Reading a minibinder interface on Pneumocystis TRM112

A phenylalanine sits in a loop near the C-terminus of our target, with a pair of leucines right behind it. This greasy stretch is part of the binding site on the multifunctional methyltransferase subunit TRM112 from Pneumocystis, and we approach it with a 65-residue minibinder. Every structure and binding change here comes from a computer model's assessment of predicted interfaces, and none is measured.

Target sequence: MKLLTANFLQCVVKKCQSNSKSYPLKFENVHIVQKTLDFNPEFLLNIISRVDWKAFILTLEELFGKVTIPYEKPELTIDEVDLLQELHKLLIETQVMEGNLICRNCNHIYPIKEGIPNFLLSEYEI

Starting binder: QNSKYSLTKRNIDFIIMFFGIPGYKPSKKAKRLLKEFKIYVKLAKNDKKAYIKLMKIFNALLKLA

Computed backbone of the complex, before any changes:
């Protein structure tokens, strides 16, 4: 699962969804890989306009203990190649293969297996 | 019966946006799954079996994203 994808995930429990702790989800016990993928600046510029930057910064701090990008979302153009390449590395090439996503409000666990988060809840919870 | 669970607007909007965003070229599989996703988003509001199918489609689309 790309870190980009995680930025758009929220708890699927209806009662949590009005609570700010339902987003972003917390990573736990993760296995992260770096995958080399083609740099696509058109895609990246368009998707970055949709990224919740505060949640992205929190994710980077929790996963790596450091942040290598600006704490506030900059205005980005095609000419900012170095920053776009760093964002490509972090959002696209940084992938969680195993671990858990956890709701900070209800503590519900969404397992990640083979890079795929599972939001299909068990029949015991329906 | 109504599920206690639903996709949020954030999750739904991501799927629709990601597979339609400029610079992304979705596969034939992704286009088919997106079409089914839009149908089941509506059906799952009041149908537990439709919700389960929606979540399977959602997980499949997340694998492609």
């Amino acid at each position: 699962m790309k870190l980009l994808t995680a930025n758009f995930l929220q708890c699927v429990v209806k009662k949590c969804q009005s609570n700010s702790k339902s987003y972003p989800l917390k990573f736990e016990n993760v296995h992260i890989v770096q995958k080399t993928l083609d740099f696509n600046p058109e895609f990246l510029l368009n998707i970055i306009s949709r990224v919740d930057w505060k949640a992205f910064i929190l994710t980077l701090e929790e996963l790596f203990g450091k942040v290598t990008i600006p704490y506030e979302k900059p205005e980005l153009t095609i000419d900012e190649v170095d920053l776009l390449q760093e964002l490509h590395k972090l959002l696209i090439e940084t992938q969680v293969m195993e671990g858990n996503l956890i709701c900070r409000n209800c503590n519900h666990i969404y397992p990640i297996k083979e890079g795929i988060p599972n939001f299909l809840l068990s029949e015991y919870e329906i | 019966q109504n599920s206690k669970y639903s996709l949020t607007k954030r999750n739904i909007d991501f799927i629709i946006m990601f597979f339609g965003i400029p610079g992304y070229k979705p596969s034939k599989k992704a286009k088919r799954l997106l079409k089914e996703f839009k149908i089941y988003v509506k059906l799952a509001k009041n149908d537990k079996k439709a919700y389960i199918k929606l979540m399977k489609i959602f997980n499949a689309l997340l694998k492609l994203a």

The binder's N-terminal loop runs along target Val12 to Lys14, its first helix meets target Phe8 and Phe43, and its third helix lies against that loop phenylalanine, Phe119. Each trial mutates the working design, the best binder so far, and is compared with it. Mutated residues always belong to the binder, and the partners they touch belong to the target.

1. Q: Lys4, in the N-terminal loop, forms a backbone-to-backbone hydrogen bond with target Lys14. Is Lys4→Asn predicted to be affinity-enhancing, affinity-reducing or neutral? A: Neutral in the model, so the working design stands. Asn4 makes the same bond, which probably cares little about the side chain.

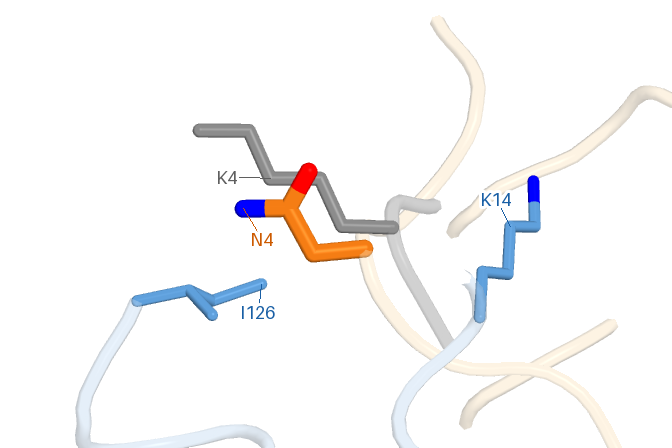
Lys4→Asn near target Lys14 and Ile126, with the old side chain in gray, the new one in orange and target residues in blue. Throughout, dashed lines are the polar contacts of just the one model drawn; the discussion ignores those that don't recur across predictions.

2. Q: The backbone of loop residue Gly23 bonds to target Asn40. In the third helix, Lys48 touches Ile126, and Leu62 rests against Leu9 and Phe119. What is the expected affinity change for Gly23→Asn + Lys48→Arg + Leu62→Gly? A: A large predicted decrease. Asn23 moves to Glu42 and Arg48 gains a salt bridge with Glu123, but Gly62 only grazes Thr5, and the N-terminal loop loses contacts. Removing leucine's hydrophobic bulk is a plausible cost, though not isolated here.

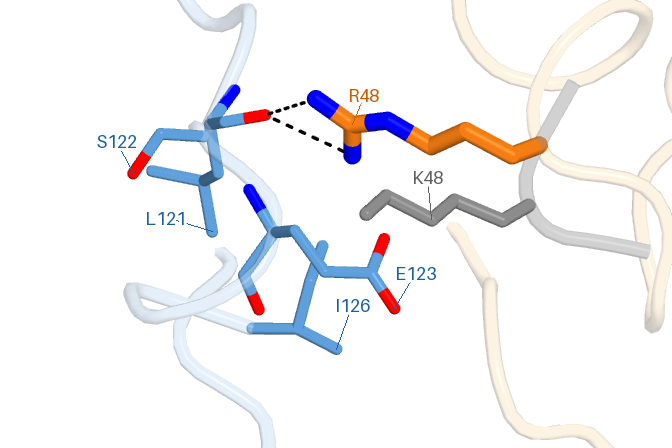
Lys48→Arg beside target Leu121, Ser122, Glu123 and Ile126.

3. Q: With Leu62 again lying against target Leu9 and Phe119, does Leu62→Phe favour or disfavour predicted binding? A: The model says it disfavours binding. Phe62 reaches Thr5 and Leu9 but leaves Phe119, and binder Asn59 loses its hydrogen bond to Asn118. A rigid ring apparently fits this spot less well than leucine.

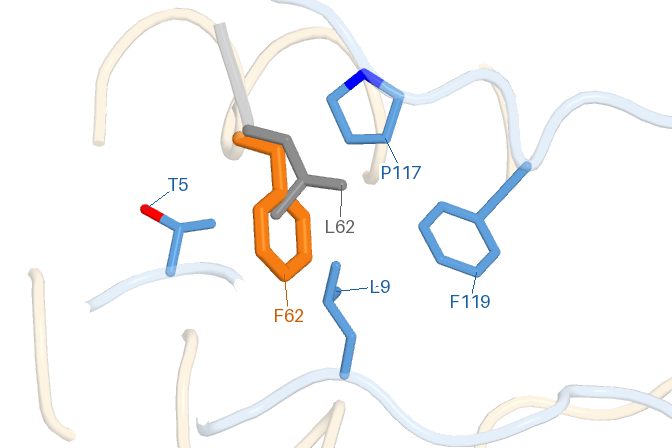
Leu62→Phe among target Thr5, Leu9, Pro117 and Phe119.

4. Q: Loop residue Ile21 covers target Phe43, Asn46 and Ile47, Gly23 bonds to Asn40, and Lys48 touches Ile126. Asn59, in the third helix, bonds to Asn118 and the Phe119 backbone. How does Ile21→Trp + Gly23→Ala + Lys48→Ala + Asn59→Gln affect the computed favourability of binding? A: It is essentially unaffected in the prediction. The longer Gln59 bonds to the backbone of Pro117, Phe119 and Leu120, while Trp21 shifts toward Glu42. The alanines touch little or nothing, and binder Pro22 and Tyr24 lose contacts, so gains and losses may cancel.

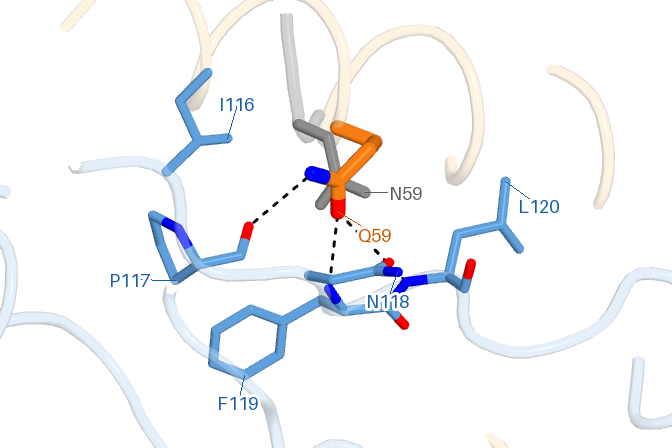
Asn59→Gln along target Ile116 to Leu120.

5. Q: Loop residue Pro22 nestles against target Asn46 and bonds to it through the backbone. Gly23 bonds to Asn40, Lys48 touches Ile126, and Met55 in the third helix covers Phe119 and Leu120. How would you classify the predicted effect of Pro22→Val + Gly23→His + Lys48→Glu + Met55→His? A: Affinity-reducing, by the model. His23 meets Glu42, but Val22 and Glu48 have no lasting partner, and His55 only brushes methionine's former neighbours. The combined loss of packing is the likely cause.

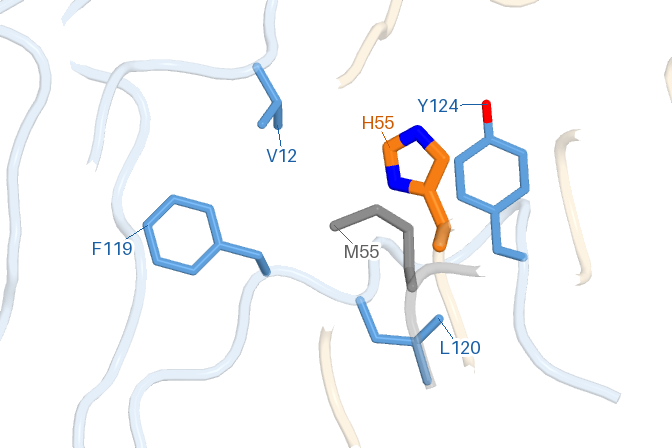
Met55→His near target Val12, Phe119, Leu120 and Tyr124.

6. Q: Phe58, in the third helix, leans on target Phe119. What affinity change is expected from Phe58→Tyr? A: A predicted increase, and Tyr58 enters the working design. The ring still lies against Phe119, and the added hydroxyl shows no new bond to the target. The gain belongs to this mutation, but the contacts do not explain it.

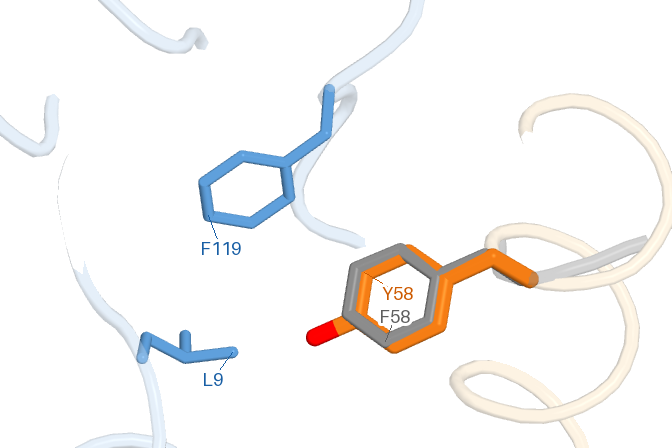
Phe58→Tyr beside target Leu9 and Phe119.

7. Q: In the N-terminal loop, Ser3 bonds to target Lys14 and Tyr124, while Tyr5 sits among Val12, Val13, Leu121, Glu123 and Tyr124. Phe14 in the first helix touches Thr5 and Phe8, and Ile21 covers Phe43, Asn46 and Ile47. Does Ser3→Glu + Tyr5→Trp + Phe14→Gln + Ile21→Thr favour or disfavour modelled binding? A: It does neither in the model. Glu3 only skims Lys14, but Trp5 retains Val12, Val13 and Leu121. Gln14 keeps Phe8 and bonds to the Arg50 backbone, and Thr21 keeps isoleucine's partners. Enough of the hydrophobic packing seems to survive.

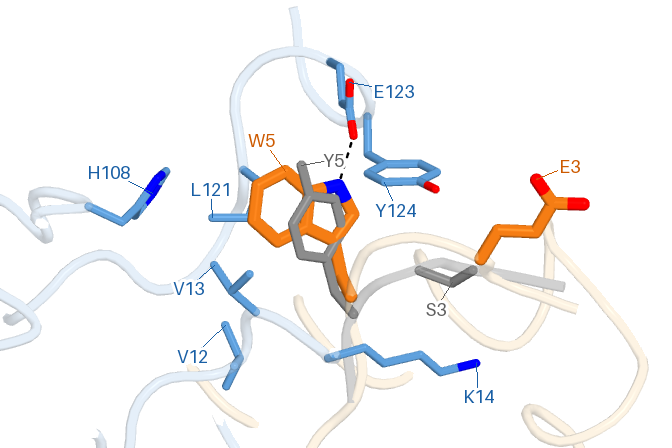
Tyr5→Trp and Ser3→Glu around target Val12, Val13, Lys14, His108 and Leu121.

8. Q: Lys4 holds its backbone bond to target Lys14, Asn11 in the first helix lightly touches Phe8, Leu9 and Gln10, and Leu34 in the second helix has no steady partner. How is the computed favourability of binding affected by Lys4→Asn + Asn11→Gln + Leu34→Ser? A: It goes up in the prediction, and all three mutations are carried forward. Gln11 meets Leu9 and bonds to the Gln10 backbone, Asn4 keeps its bond, and Ser34 stays clear of the target. Glutamine's extra reach may help, but the credit cannot be assigned.

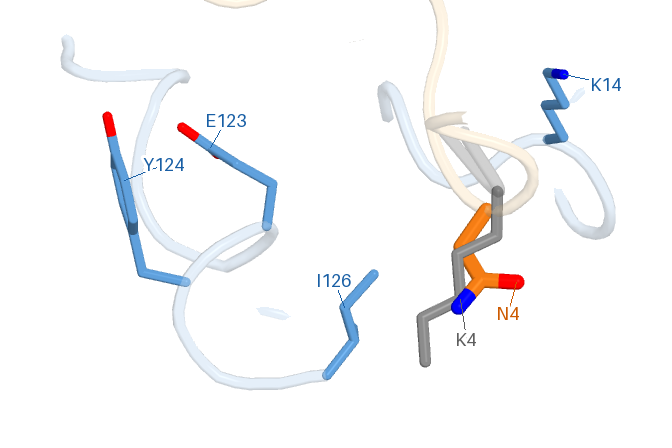
Lys4→Asn near target Lys14, Glu123, Tyr124 and Ile126.

9. Q: In the first helix, Arg10 touches target Phe8 and Tyr23 and bonds to Gln10, Phe14 meets Thr5 and Phe8, and Phe18 meets Leu4 and Phe43. The terminal Ala65 backbone bonds to Lys2. Is Arg10→Ile + Phe14→Asp + Phe18→Asp + Ala65→Gly predicted to enhance affinity, reduce it or leave it alone? A: It is strongly affinity-reducing in the model. Ile10 and Asp14 retain Phe8, and Asp14 forms a salt bridge with Arg50, but Asp18 and Gly65 lose contact. Putting carboxylates, which are costly to strip of water, against a hydrophobic surface probably outweighs that bridge.

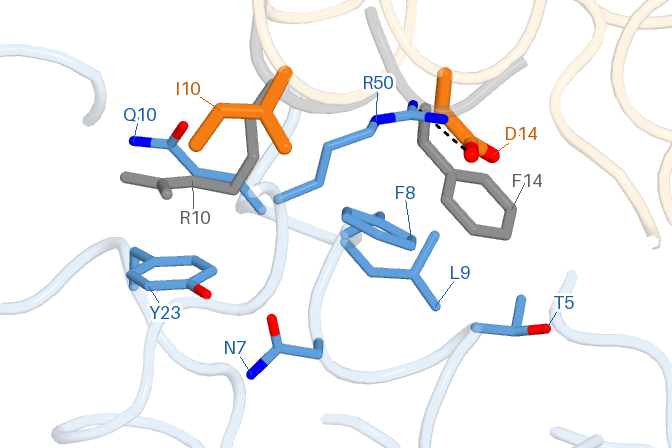
Arg10→Ile and Phe14→Asp around target Thr5, Phe8, Gln10, Tyr23 and Arg50.

10. Q: Gln11 touches target Leu9 and bonds to the Gln10 backbone, Lys48 grazes Glu123, and Asn59 bonds to Asn118. What is the expected affinity change for Gln11→Arg + Lys48→Arg + Asn59→Asp? A: A steep predicted decrease. Arg11 moves to Val12, Asp59 hardly meets the target, and the N-terminal bonds to Lys14 disappear. Arg48 again pairs with Glu123. Lost hydrogen bonding may be to blame, since aspartate lacks the side-chain donor that asparagine offers.

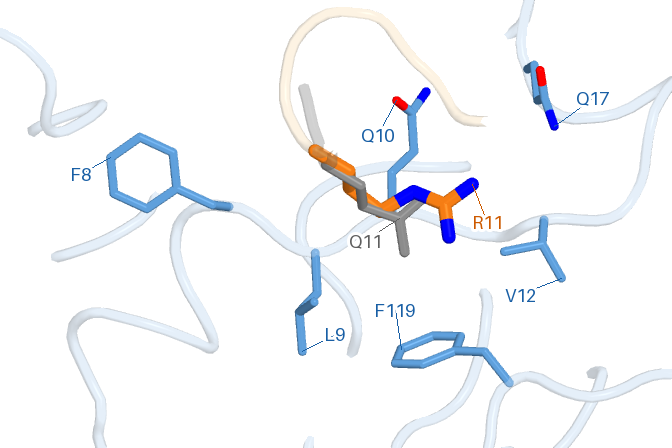
Gln11→Arg near target Leu9, Gln10, Val12 and Phe119.

11. Q: Ile21 covers target Phe43, Asn46 and Ile47. Does Ile21→Asn favour or disfavour predicted binding? A: Neither, according to the model. Asn21 gives up Ile47, keeps its other neighbours and hydrogen-bonds to Asn46. This mixed surface appears to accept a polar bond in exchange for some packing.

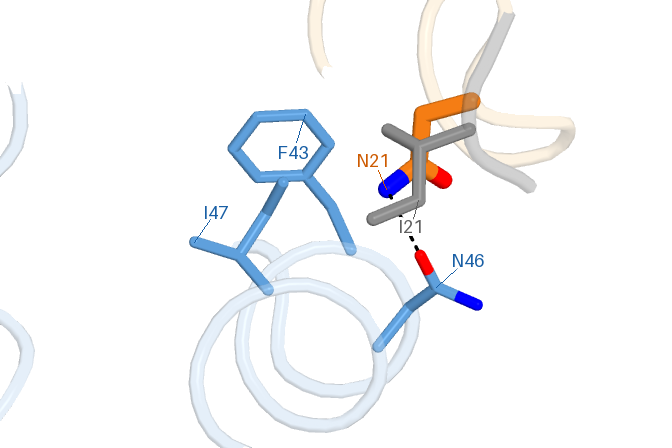
Ile21→Asn against target Phe43, Asn46 and Ile47.

12. Q: Loop residue Thr8 touches target Gln10 and Gln17, Gln11 engages Leu9 and Gln10, Pro22 holds Asn46, and Lys48 brushes Glu123. What does Thr8→His + Gln11→Lys + Pro22→Tyr + Lys48→His do to the computed favourability of binding? A: It falls sharply in the prediction. The binder shifts position, with Tyr22 on Phe43 and Ile92 and His48 on Ile126. His8 and Lys11 have no stable partners, and the bonds to Lys14 vanish. The new contacts apparently cannot make up for the dislodged N-terminal segment.

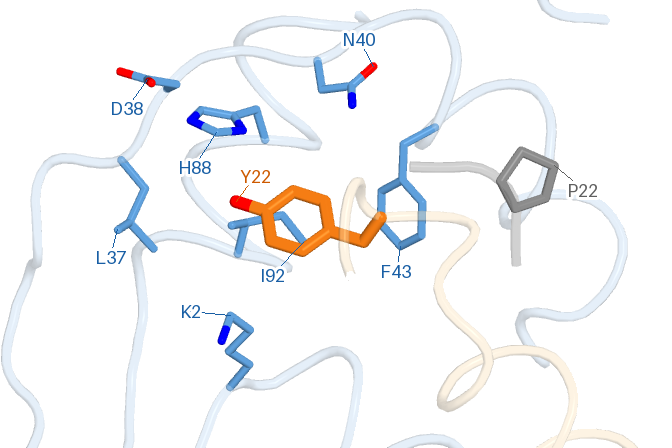
Pro22→Tyr near target Asn40, Phe43, His88 and Ile92, with the earlier binder superimposed.

13. Q: Asn4 bonds to target Lys14, Gln11 engages Leu9 and Gln10, and Ile21 covers Phe43, Asn46 and Ile47. How would you classify the predicted effect of Asn4→Lys + Gln11→Asn + Ile21→Ala? A: Neutral, in the model. Lys4 and Asn11 keep the bonds to the target backbone, and Ala21 retains only Phe43. Two mutations from trial 8 are undone here without a clear cost, which cautions against crediting that gain to Gln11 alone.

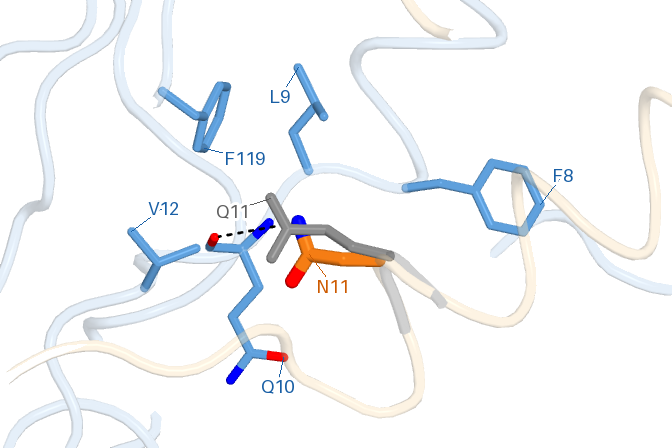
Gln11→Asn near target Phe8, Leu9, Gln10 and Val12.

14. Q: Pro22 holds target Asn46, Gly23 bonds to Asn40, and Lys56 in the third helix lies against Leu120. What affinity change is expected from Pro22→Leu + Gly23→Arg + Lys56→Asp? A: None to speak of is predicted. Leu22 spreads across Phe43, Asn46 and Ile47, while Arg23 and Asp56 lose touch with the target. The N-terminal bonds to Lys14 go too, so fresh packing may be compensating.

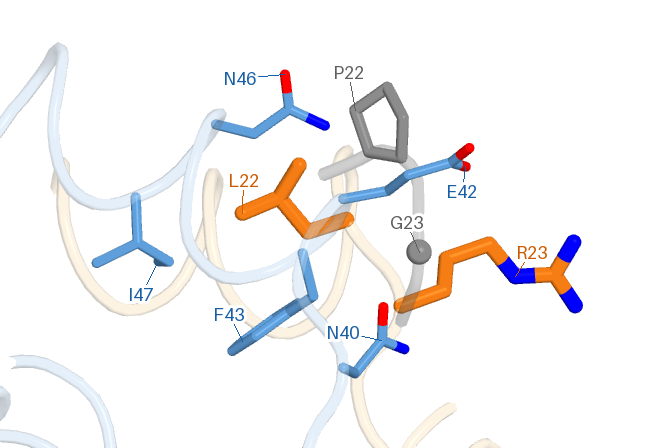
Pro22→Leu and Gly23→Arg beside target Asn40, Glu42, Phe43, Asn46 and Ile47.

15. Q: Thr8 touches target Gln10 and Gln17, Gln11 engages Leu9 and Gln10, and Met55 covers Phe119 and Leu120. Does Thr8→Ser + Gln11→Asn + Met55→Gln favour or disfavour modelled binding? A: It does neither in the model. Ser8, Asn11 and Gln55 bond to the backbone of Cys11, Gln10 and Leu121, respectively. These bonds plausibly offset the loss of methionine's packing and of the links to Lys14.

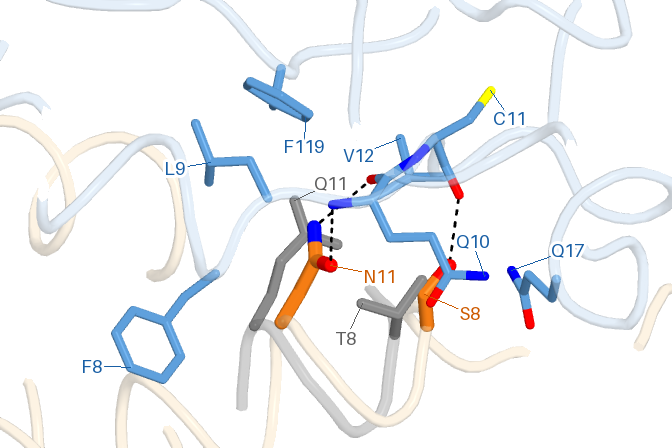
Gln11→Asn and Thr8→Ser around target Leu9, Gln10, Cys11 and Gln17.

16. Q: Pro22 rests against target Asn46 and bonds to it through the backbone. How is the computed favourability of binding affected by Pro22→Lys? A: It is predicted to stay about level. Lys22 keeps the backbone bond and lays its side chain against Glu42, suggesting that the proline ring is dispensable.

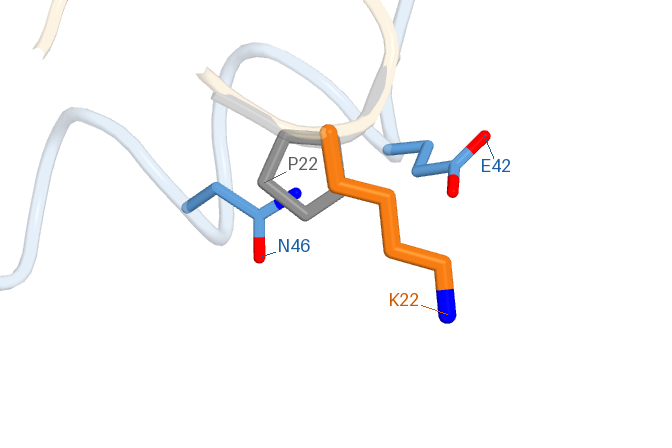
Pro22→Lys beside target Glu42 and Asn46.

17. Q: Ile21 and Pro22 cover the patch around target Phe43 and Asn46, Ile52 in the third helix touches Tyr124, and Ala65 bonds to Lys2. Is Ile21→Ala + Pro22→Lys + Ile52→Lys + Ala65→Val predicted to be affinity-enhancing, affinity-reducing or neutral? A: Neutral, by the model. Ala21 keeps Phe43, and both lysines make only glancing contact. Val65 keeps the Lys2 bond and adds Thr5, while binder Asn59 gains a bond to the Phe119 backbone. Small gains probably balance small losses.

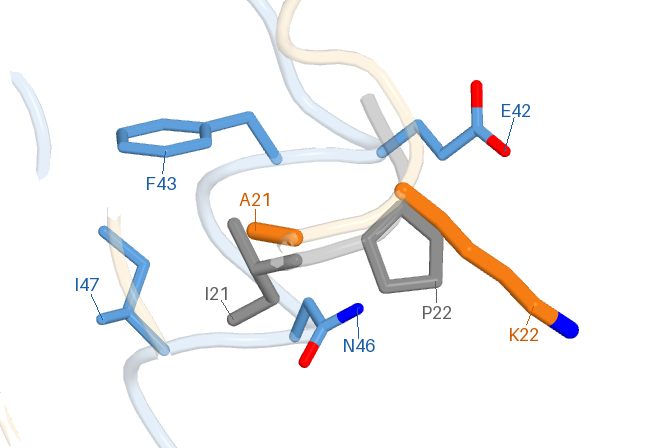
Ile21→Ala and Pro22→Lys near target Glu42, Phe43, Asn46 and Ile47.

18. Q: Arg10 touches target Phe8 and Tyr23 and bonds to Gln10, Ile21 covers Phe43, Asn46 and Ile47, Ile52 meets Tyr124, and Asn59 bonds to Asn118. What is the expected affinity change for Arg10→Val + Ile21→Ser + Ile52→Lys + Asn59→Gln? A: A predicted increase, and the whole set joins the working design. Val10 keeps Phe8, Ser21 touches Phe43 and bonds to Asn46, and Lys52 loses contact. Gln59 bonds to the Pro117 and Phe119 backbone while lying along Asn118 to Leu120. That fit is an attractive explanation, but Gln59 also appears in the neutral trial 4 and is never tested alone.

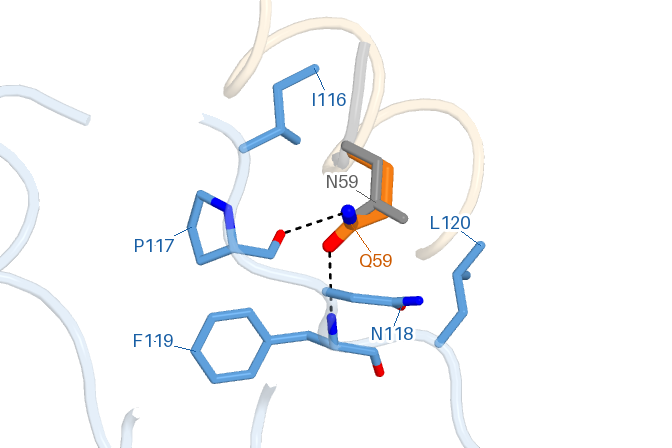
Asn59→Gln beside target Ile116, Pro117, Asn118, Phe119 and Leu120.

19. Q: Asn2, in the N-terminal loop, grazes target Lys14, Tyr5 sits among Val12, Val13, Leu121, Glu125 and Ile126, and Gln11 touches Leu9. Does Asn2→Glu + Tyr5→Ile + Gln11→Lys favour or disfavour predicted binding? A: It strongly disfavours binding in the model. The binder shifts, Ile5 only skims Lys14, and Glu2 and Lys11 find no steady partner. Losing the aromatic ring may unseat the loop, although lysine at position 11 is also a suspect.

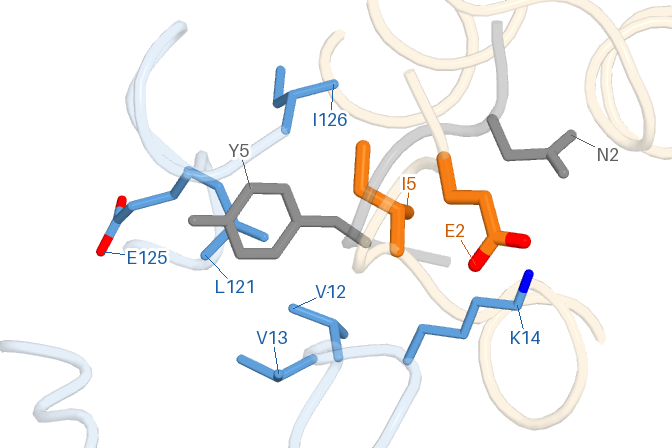
Tyr5→Ile and Asn2→Glu around target Val12, Val13, Lys14, Leu121, Glu125 and Ile126.

The best design overall is the one from trial 18, carrying Lys4→Asn + Arg10→Val + Asn11→Gln + Ile21→Ser + Leu34→Ser + Ile52→Lys + Phe58→Tyr + Asn59→Gln. It is predicted to bind far better than the starting design, and its interface is modelled with confidence.

Final binder: QNSNYSLTKVQIDFIIMFFGSPGYKPSKKAKRLSKEFKIYVKLAKNDKKAYKKLMKIYQALLKLA

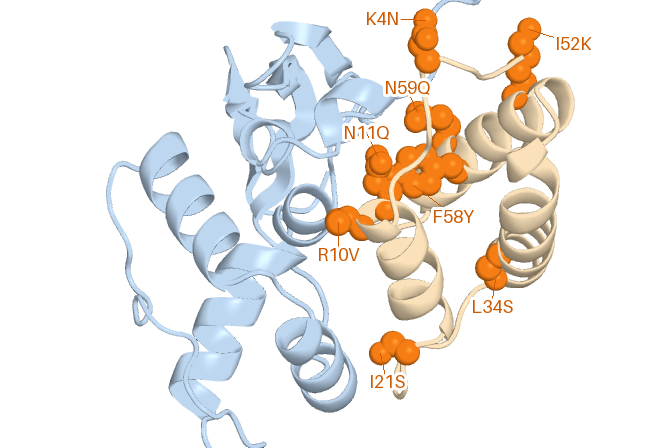
The final complex, with the target in pale blue, the binder in pale orange and side chains that differ from the start as orange spheres.

So what does this target want? Around its Phe119 loop, the predictions favour tyrosine at binder position 58, the only gain traced to a single mutation, and leucine at 62 over phenylalanine or, less certainly, glycine. Position 59 seems to suit an amide that can donate hydrogen bonds, with glutamine reaching further along the target backbone.

Across target Leu4, Phe8 and Phe43, the favoured designs keep a hydrophobic first helix, with binder Phe14, Met17 and Phe18, although glutamine is tolerated at 14. In the N-terminal loop, they keep an aromatic ring at position 5 against target Val12, Val13 and Leu121, and an uncharged amide just beyond it at 11. Binder positions 4, 21 and 22 are more forgiving.

The predictions argue against aspartate at binder positions 14, 18 and 59, and against lysine or arginine at 11, though all are tested only alongside other mutations. New salt bridges do not rescue the variants that shed packing or hydrogen bonds. The model favours a binder that keeps the hydrophobic patches covered and offers uncharged polar groups to the target backbone beside them.